The binder covered an exposed strand edge on the archaeal molybdenum cofactor biosynthesis protein MoaE, along with a neighbouring patch of tryptophans ringed by charged side chains. All structures and outcomes described here were computed by a structure prediction model, and none was tested experimentally.

Target sequence: MQKKENKVGIVSRNSNISLLSLYDRLKATENIDQCGAIVSFIGIVRGSTNTGKKVKALHFETEKDIALVRLQKIRKKLLEKYKEVKDLIIYHVVDDVEPRAEIMYILAASSHRSQAFQSVKEAVELIKSEIPIWKKELREDESVWISSHSEKK

Starting binder, a 64-residue miniprotein: MDPQMKAFRRLTMEAIAEGKELDPETAAEIARKILKEEGVKNVKSVRGDYDEDDGLPMVIVRYR

Backbone model:
Amino acid sequence: MQKKENKVGIVSRNSNISLLSLYDRLKATENIDQCGAIVSFIGIVRGSTNTGKKVKALHFETEKDIALVRLQKIRKKLLEKYKEVKDLIIYHVVDDVEPRAEIMYILAASSHRSQAFQSVKEAVELIKSEIPIWKKELREDESVWISSHSEKK
Amino acid sequence: MDPQMKAFRRLTMEAIAEGKELDPETAAEIARKILKEEGVKNVKSVRGDYDEDDGLPMVIVRYR
Repeated sequence: MQKKENKVGIVSRNSNISLLSLYDRLKATENIDQCGAIVSFIGIVRGSTNTGKKVKALHFETEKDIALVRLQKIRKKLLEKYKEVKDLIIYHVVDDVEPRAEIMYILAASSHRSQAFQSVKEAVELIKSEIPIWKKELREDESVWISSHSEKK
Repeated sequence: MDPQMKAFRRLTMEAIAEGKELDPETAAEIARKILKEEGVKNVKSVRGDYDEDDGLPMVIVRYR
């Protein structure tokens, strides 16, 4: 019926989400007139490993409801910590993706640039430690299953 | 869905259900069990390690 503007999301590759669409959504935020900086992080899939092996296919898997709850908690925590950040958008792509595809978007709008950079950097680290997404990489002669969920203790 | 992908999805869900980080060898043992249950027969080896970029647990499955 009505469309909701979501600030966090777990979406498949065939969604209409793009950097431009999320940027436009961020610029439509309340208090944009108070913002002097936008910082974004765009996670992309490398086409080869650090040792030069080609990546032929990738798949990201998660439990969507758990991941969404944790993304919202991260967003709320960062907005509470960084008072100059007026809005923060966090999206992760799942399912089948191609090498070099964009898979993670973090966009912050802030009064000044310092907290924009800080919040985006910390968001990347929190996502890696708290959002349970596993990546399957099909390489030349092996399949590698990599966790993106790591609790320190 | 092909059996390898089904095995991967099962590992993912089991890891999430643990609610904590799985060490790589435990994850590999779980993967070996799941791969057998799903009927994946061309498995050459399964081992655990840490990802070189972020130190995250990973399972390396090699196929014949």

The binder's second strand ran along the target's edge strand, with binder P57, V59 and V61 making backbone hydrogen bonds to target S147, W145 and S143. Its first helix lay across target H59, E61, W134, K136 and W145, and its second helix also touched W145. In the loop between the binder's strands, D53 and D54 formed salt bridges with target R46 and K128.

Each trial changed the best binder so far, called the reference, and was compared with it.

## Trial 1: Position 8

F8->L shrank a first-helix residue that lay against target H59, E61, W134, K135, K136 and W145. The variant ranked lower and was dropped. Leucine still reached E61, K136 and W145 but lost the others, suggesting that a broad aromatic ring covered this patch better.

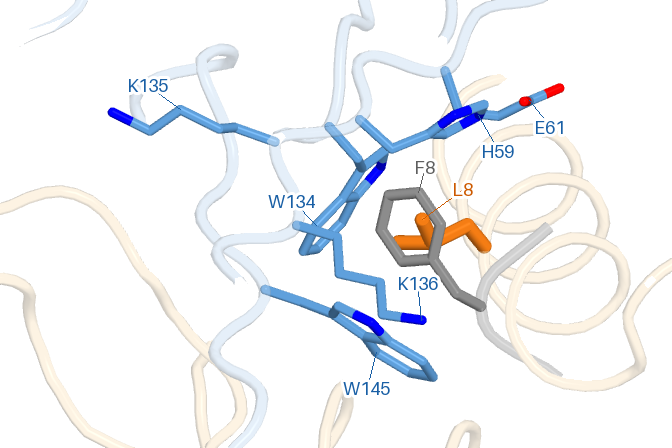
F8->L beside target H59, E61, W134, K136 and W145, with the old side chain gray, the new one orange and target residues blue. Each close-up shows one of several predicted models, with close polar atoms joined by dashes; the text counts only contacts that most of the models share.

## Trial 2: Positions 4 and 20

In Q4->E + K20->H, the original glutamine only grazed target W145, and the loop lysine had no lasting contact. Predicted binding improved, and this became the reference.

Binder E4 formed a salt bridge with target K136, hydrogen-bonded to S143 and rested on W145. Binder H20 lay against target P132 and hydrogen-bonded to R70 and H149. Both previously idle positions had found partners, so either could have supplied the gain.

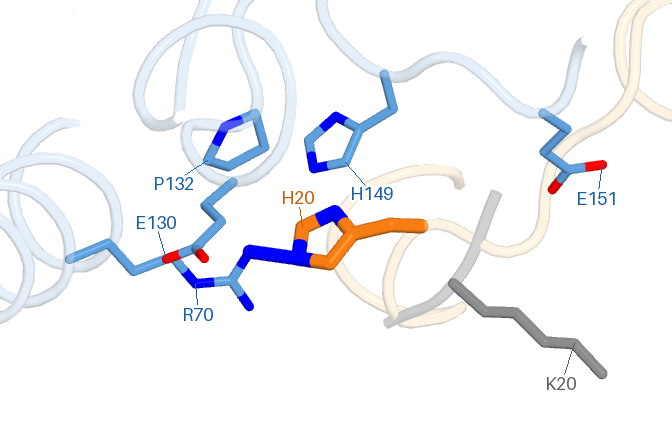
K20->H with target R70, P132 and H149.

## Trial 3: Positions 7, 21, 31 and 62

The changes were A7->V + E21->S + A31->V + R62->N. Binder A7 skimmed target W145, and binder A31 sat against it. Binder E21 lay near the like-charged target E151, while binder R62 paired with target E142, close to K53.

This design ranked far lower, with no reliable binding arrangement. Crowding of W145 by the valines, or loss of the E142 salt bridge, may have outweighed any relief from charge repulsion.

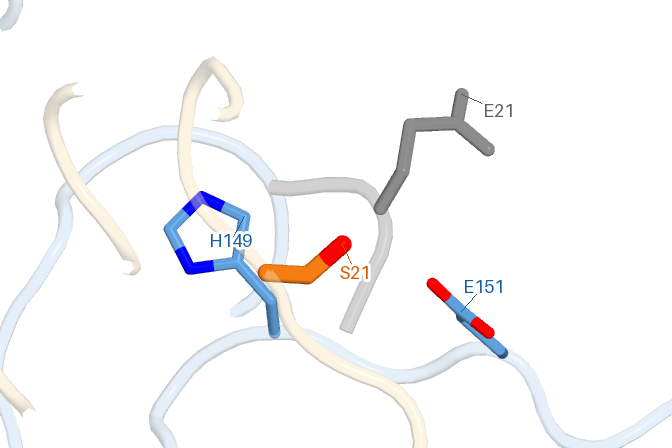
E21->S, laid onto the reference pose, near target H149 and E151.

## Trial 4: Positions 4, 22, 50 and 52

E4->S + L22->F + Y50->H + E52->A replaced the glutamate that engaged target K136, S143 and W145. Binder Y50 touched target K152, while binder L22 and E52 only brushed the surface.

Predicted binding was reduced. S4 kept only faint contact, and the other new side chains found no steady partners. The lost K136 salt bridge was a plausible cause, although the bridge from binder D54 to target K128 also disappeared.

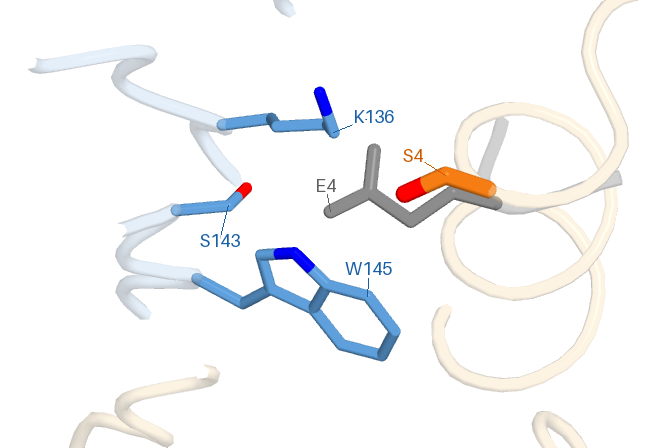
E4->S with target K136, S143 and W145.

## Trial 5: Positions 4, 5, 22 and 58

E4->L + M5->E + L22->A + M58->E altered the same glutamate, the lightly engaged L22 and two methionines. Binder M5 lay on target H59 and K136, and binder M58 on target V144 and I146.

The variant ranked far lower and could not be placed with confidence. Burying glutamates where methionines had packed was probably costly, but no single change was isolated.

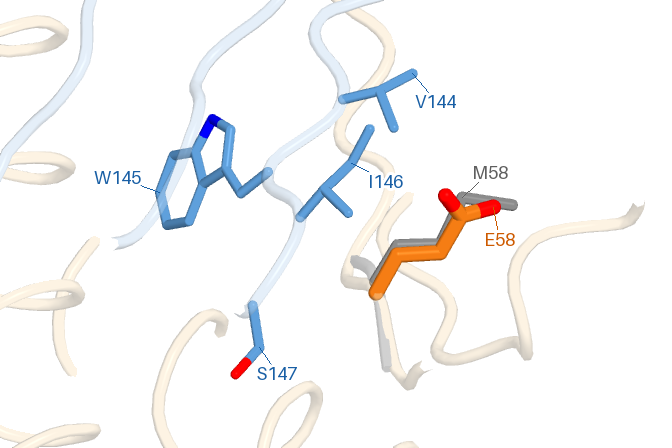
M58->E, laid onto the reference pose, beside target V144, W145 and I146.

## Trial 6: Position 38

E38->R reversed the charge of a second-helix residue with no steady target contact. Predicted binding improved greatly, and the change was carried forward.

R38 had no steady contact either, but the binder shifted. Its D2 now touched target H59 and formed a salt bridge with K136, and its M5 reached target W134. Meanwhile, binder F8 left target H59 and E61. The effect appeared indirect, and the contacts did not explain how arginine produced it.

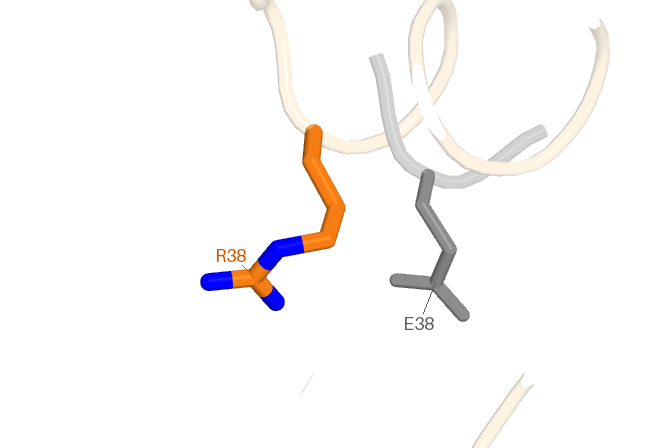
E38->R, with no target residue close enough to draw.

## Trial 7: Positions 2, 4, 9 and 57

Before D2->A + E4->N + R9->V + P57->K, both acidic binder residues paired with target K136. Binder R9 bridged to target E61 and E63, and binder P57 bonded to the backbone of target S147.

The result ranked far lower, without a dependable pose. Removing the salt bridges on both sides of the tryptophan patch was a likely contributor.

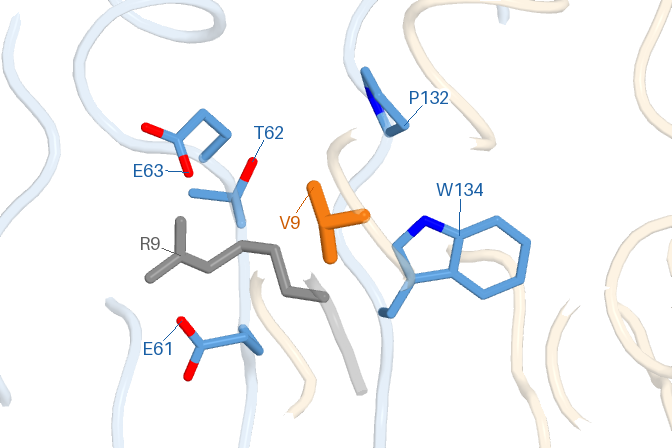
R9->V with target E61, E63 and W134.

## Trial 8: Position 57

P57->W replaced the second-strand proline that touched target S147 and hydrogen-bonded to its backbone. Predicted binding was reduced, so proline stayed. The tryptophan contacted target S150 instead, including through backbone hydrogen bonding. Its bulk, or the loss of proline's rigidity, may have made this end of the strand fit less well.

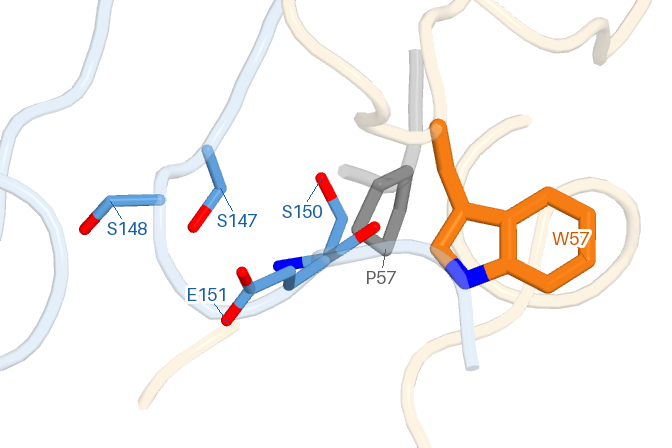
P57->W with target S147, S148, S150 and E151.

## Trial 9: Position 56

L56->N put a polar side chain in place of a leucine resting on target I146 and H149. Predicted binding was essentially unchanged, and the reference stood. N56 touched target S147 and hydrogen-bonded to its backbone, perhaps roughly repaying the lost nonpolar contact.

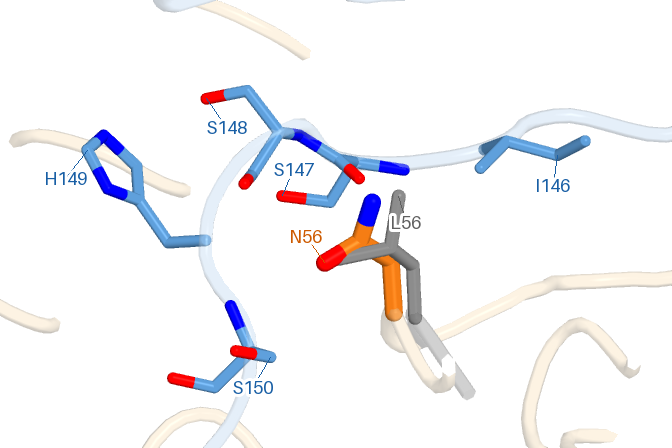
L56->N with target I146, S147 and H149.

## Trial 10: Positions 5 and 9

M5->E + R9->K altered two first-helix residues. Binder M5 by now nestled among target H59, W134, K135, K136 and W145, while binder R9 lay on target W134 and paired with E61 and E63.

The design ranked far lower, and its placement was uncertain. Glutamate probably suited the aromatic pocket poorly. Lysine kept the positive charge but lacked arginine's flat, branched tip, so it may also have contributed.

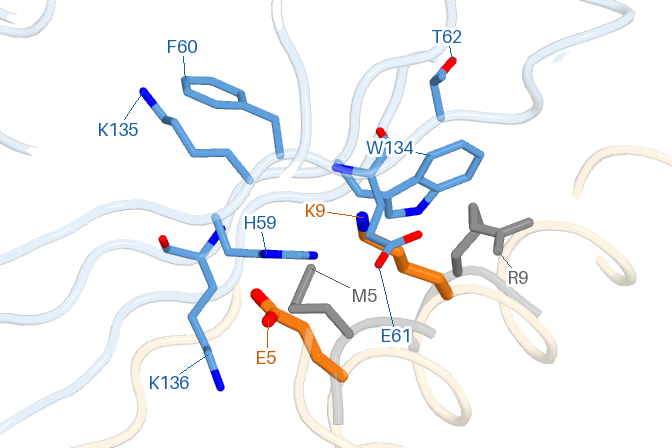
M5->E + R9->K, laid onto the reference pose, with target H59, E61, W134 and K136.

## Trial 11: Positions 2, 8, 56 and 63

D2->S + F8->E + L56->M + Y63->K spanned the interface. Binder D2 paired with target K136, F8 lay on both target tryptophans, L56 touched target I146 and H149, and Y63 held the target strand from D141 to S143.

Predicted binding was sharply reduced, and no trustworthy complex emerged. Given trial 1, replacing the F8 ring with a charge was a reasonable suspect, though not the only one.

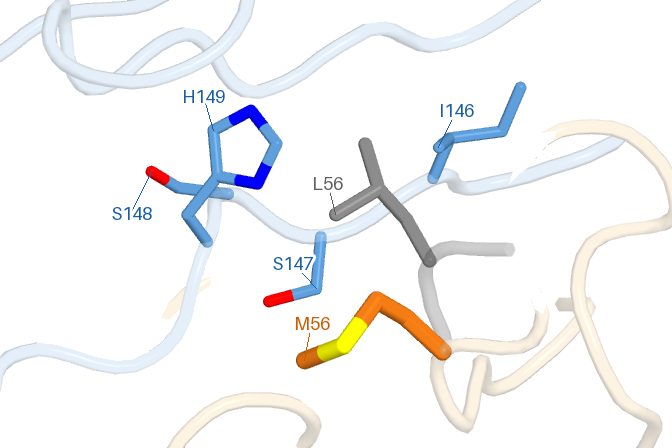
L56->M, laid onto the reference pose, near target I146, S147 and H149.

## Trial 12: Positions 5, 9, 59 and 61

M5->Q + R9->I + V59->W + V61->Y changed the pocket methionine, the bridging arginine and the two valines whose backbones paired with target W145 and S143.

It ranked far below the reference, with no convincing pose. The helix had lost a nonpolar anchor and a charge, and large rings on the strand may have added crowding around target W145.

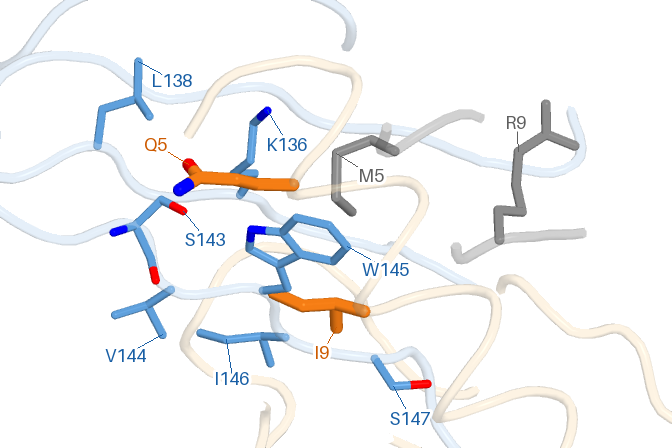
M5->Q + R9->I, laid onto the reference pose, with target K136, S143 and W145.

## Trial 13: Positions 9, 31, 60 and 63

In R9->W + A31->W + I60->K + Y63->H, the old arginine bridged to target E61 and E63, and the alanine sat against target W145. Binder I60 and Y63 both touched target E142.

Predicted binding was greatly reduced, leaving the binder's position unresolved. Tryptophan could not replace the salt bridges at position 9 and may have been too large at position 31.

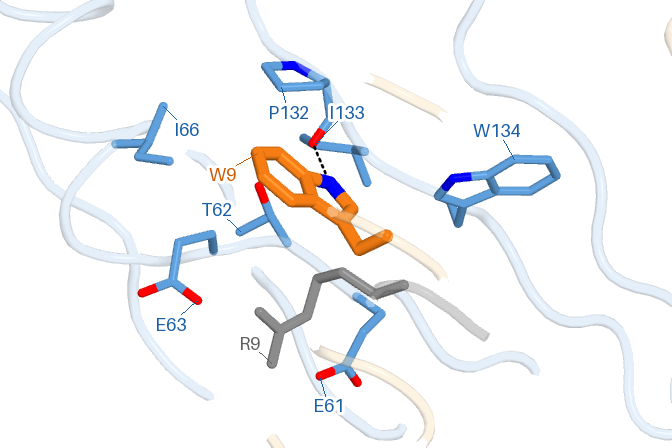
R9->W with target E61, E63, P132 and W134.

## Trial 14: Positions 5 and 52

M5->D + E52->N replaced the methionine beside the target tryptophans and a loop glutamate hydrogen-bonded to target N50. The pair ranked far lower and gave no reliable structure for the complex. Asparagine could in principle still hydrogen-bond, so the short, charged aspartate in the pocket seemed the likelier cause.

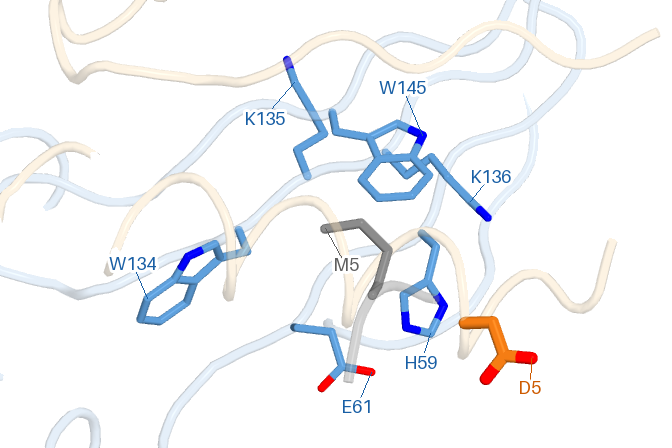
M5->D, laid onto the reference pose, among target H59, W134, K136 and W145.

## Trial 15: Positions 16, 27, 51 and 56

The changes were I16->R + A27->L + D51->E + L56->Y. Binder I16 only grazed target S150 and E151, and binder A27 had no steady partner. Binder D51 and L56 touched target I146, with L56 also reaching target H149. The variant ranked higher and became the reference.

R16 formed a salt bridge with target E151 and hydrogen-bonded to the backbone of H149. Y56 lay against target S148, S150 and K152 and hydrogen-bonded to the backbone of K128. E51 kept the contact with target I146, and L27 made only glancing contact. The long reach of R16 and Y56 plausibly outweighed the lost bond between binder P57 and target S147, though neither was tested alone.

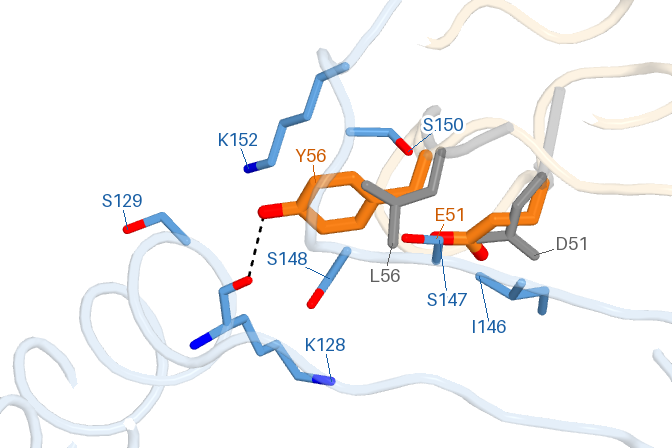
L56->Y + D51->E with target K128, I146, S148, S150 and K152.

## Trial 16: Positions 5 and 13

M5->R + M13->K placed positive charges at the pocket methionine and at another that touched target E63 and W134. Predicted binding was much reduced, and the model could not settle on a pose. Designs with acidic, neutral polar and basic residues at position 5 had now all ranked far lower. That suggested a need for nonpolar packing, although each carried other changes.

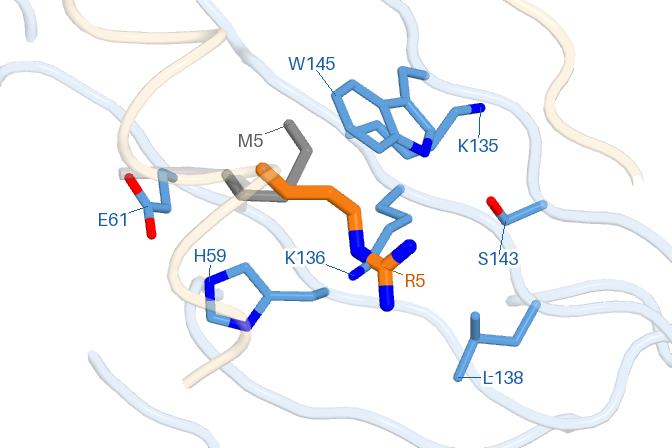
M5->R, laid onto the reference pose, with target H59, K136 and W145.

## Trial 17: Position 9

R9->N shortened the residue that lay on target W134 and formed salt bridges with E61 and E63. This variant ranked far lower. N9 still touched W134 but lost both glutamates. Because the change stood alone, it gave the clearest evidence that a long, positive side chain mattered here.

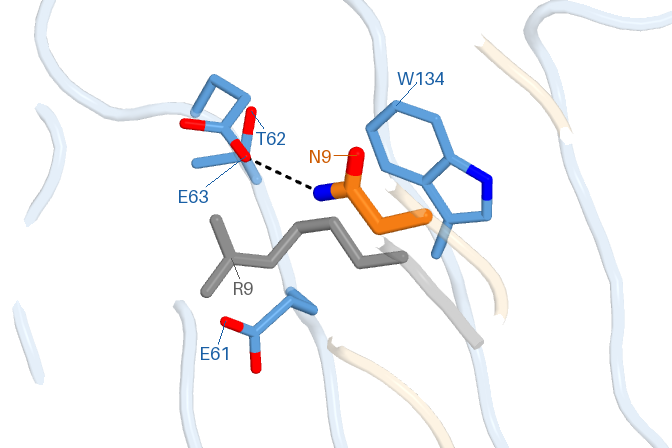
R9->N with target E61, T62, E63 and W134.

## Trial 18: Position 8

F8->Y added a hydroxyl to the ring resting on target W134 and W145. Predicted binding was about unchanged, and phenylalanine was retained. Tyrosine touched both tryptophans, whereas leucine had lost W134 in the starting design, consistent with a preference for an aromatic ring.

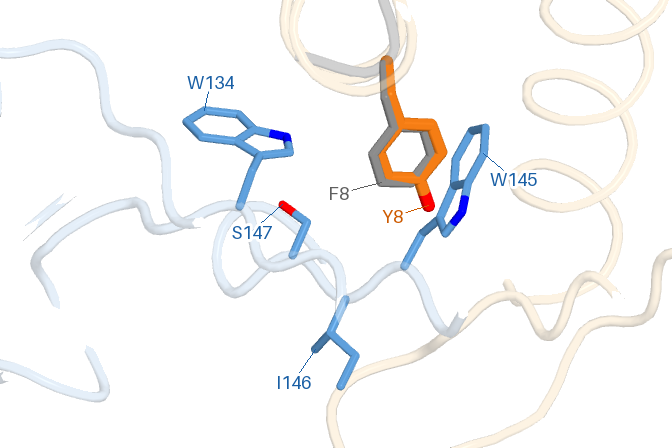
F8->Y with target W134 and W145.

## The resulting design

The best design came from trial 15 and ranked far higher than the start, with a confidently predicted interface. It carried Q4->E + I16->R + K20->H + A27->L + E38->R + D51->E + L56->Y.

Final sequence: MDPEMKAFRRLTMEARAEGHELDPETLAEIARKILKERGVKNVKSVRGDYEEDDGYPMVIVRYR

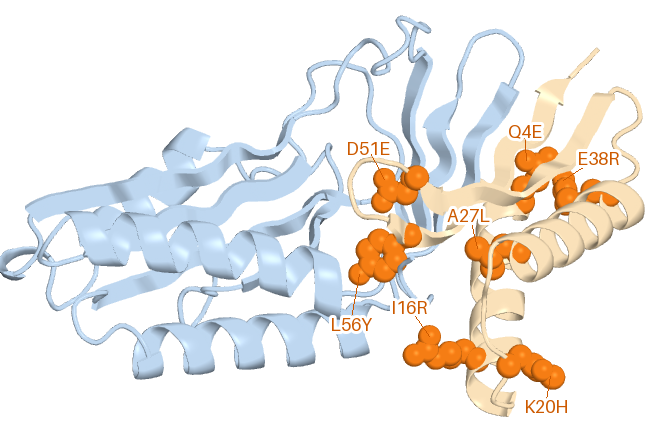
The final complex, with the target pale blue, the binder pale orange and side chains that differ from the start as orange spheres.

## What the predictions favored

At the centre, the predictions favored nonpolar cover for target W134 and W145: methionine at binder position 5 and an aromatic ring at 8, supported by binder M13, A31, I34 and L35. Alongside, binder V59, V61 and Y63 paired with the target's edge strand through their backbones, while binder M58 covered target V144 and I146.

Around that centre, they favored complementary charges. Binder R9 facing target E61 and E63 had the most direct support. Acidic binder residues at 2 and 4 met target K136, and those at 53 and 54 met target R46 and K128. Arginines at 16 and 62 met target E151 and E142. Binder position 56 accepted asparagine and held tyrosine in the best design. Arginine at 38 was strongly favored despite having no steady target contact.

The predictions argued against a short, neutral residue at binder position 9, leucine at 8 and tryptophan at 57. From combined changes only, they also warned against polar or charged residues at 5, acids at 8 or 58, loss of the acids facing target K136, and added bulk at binder positions 31, 59 and 61 beside target W145.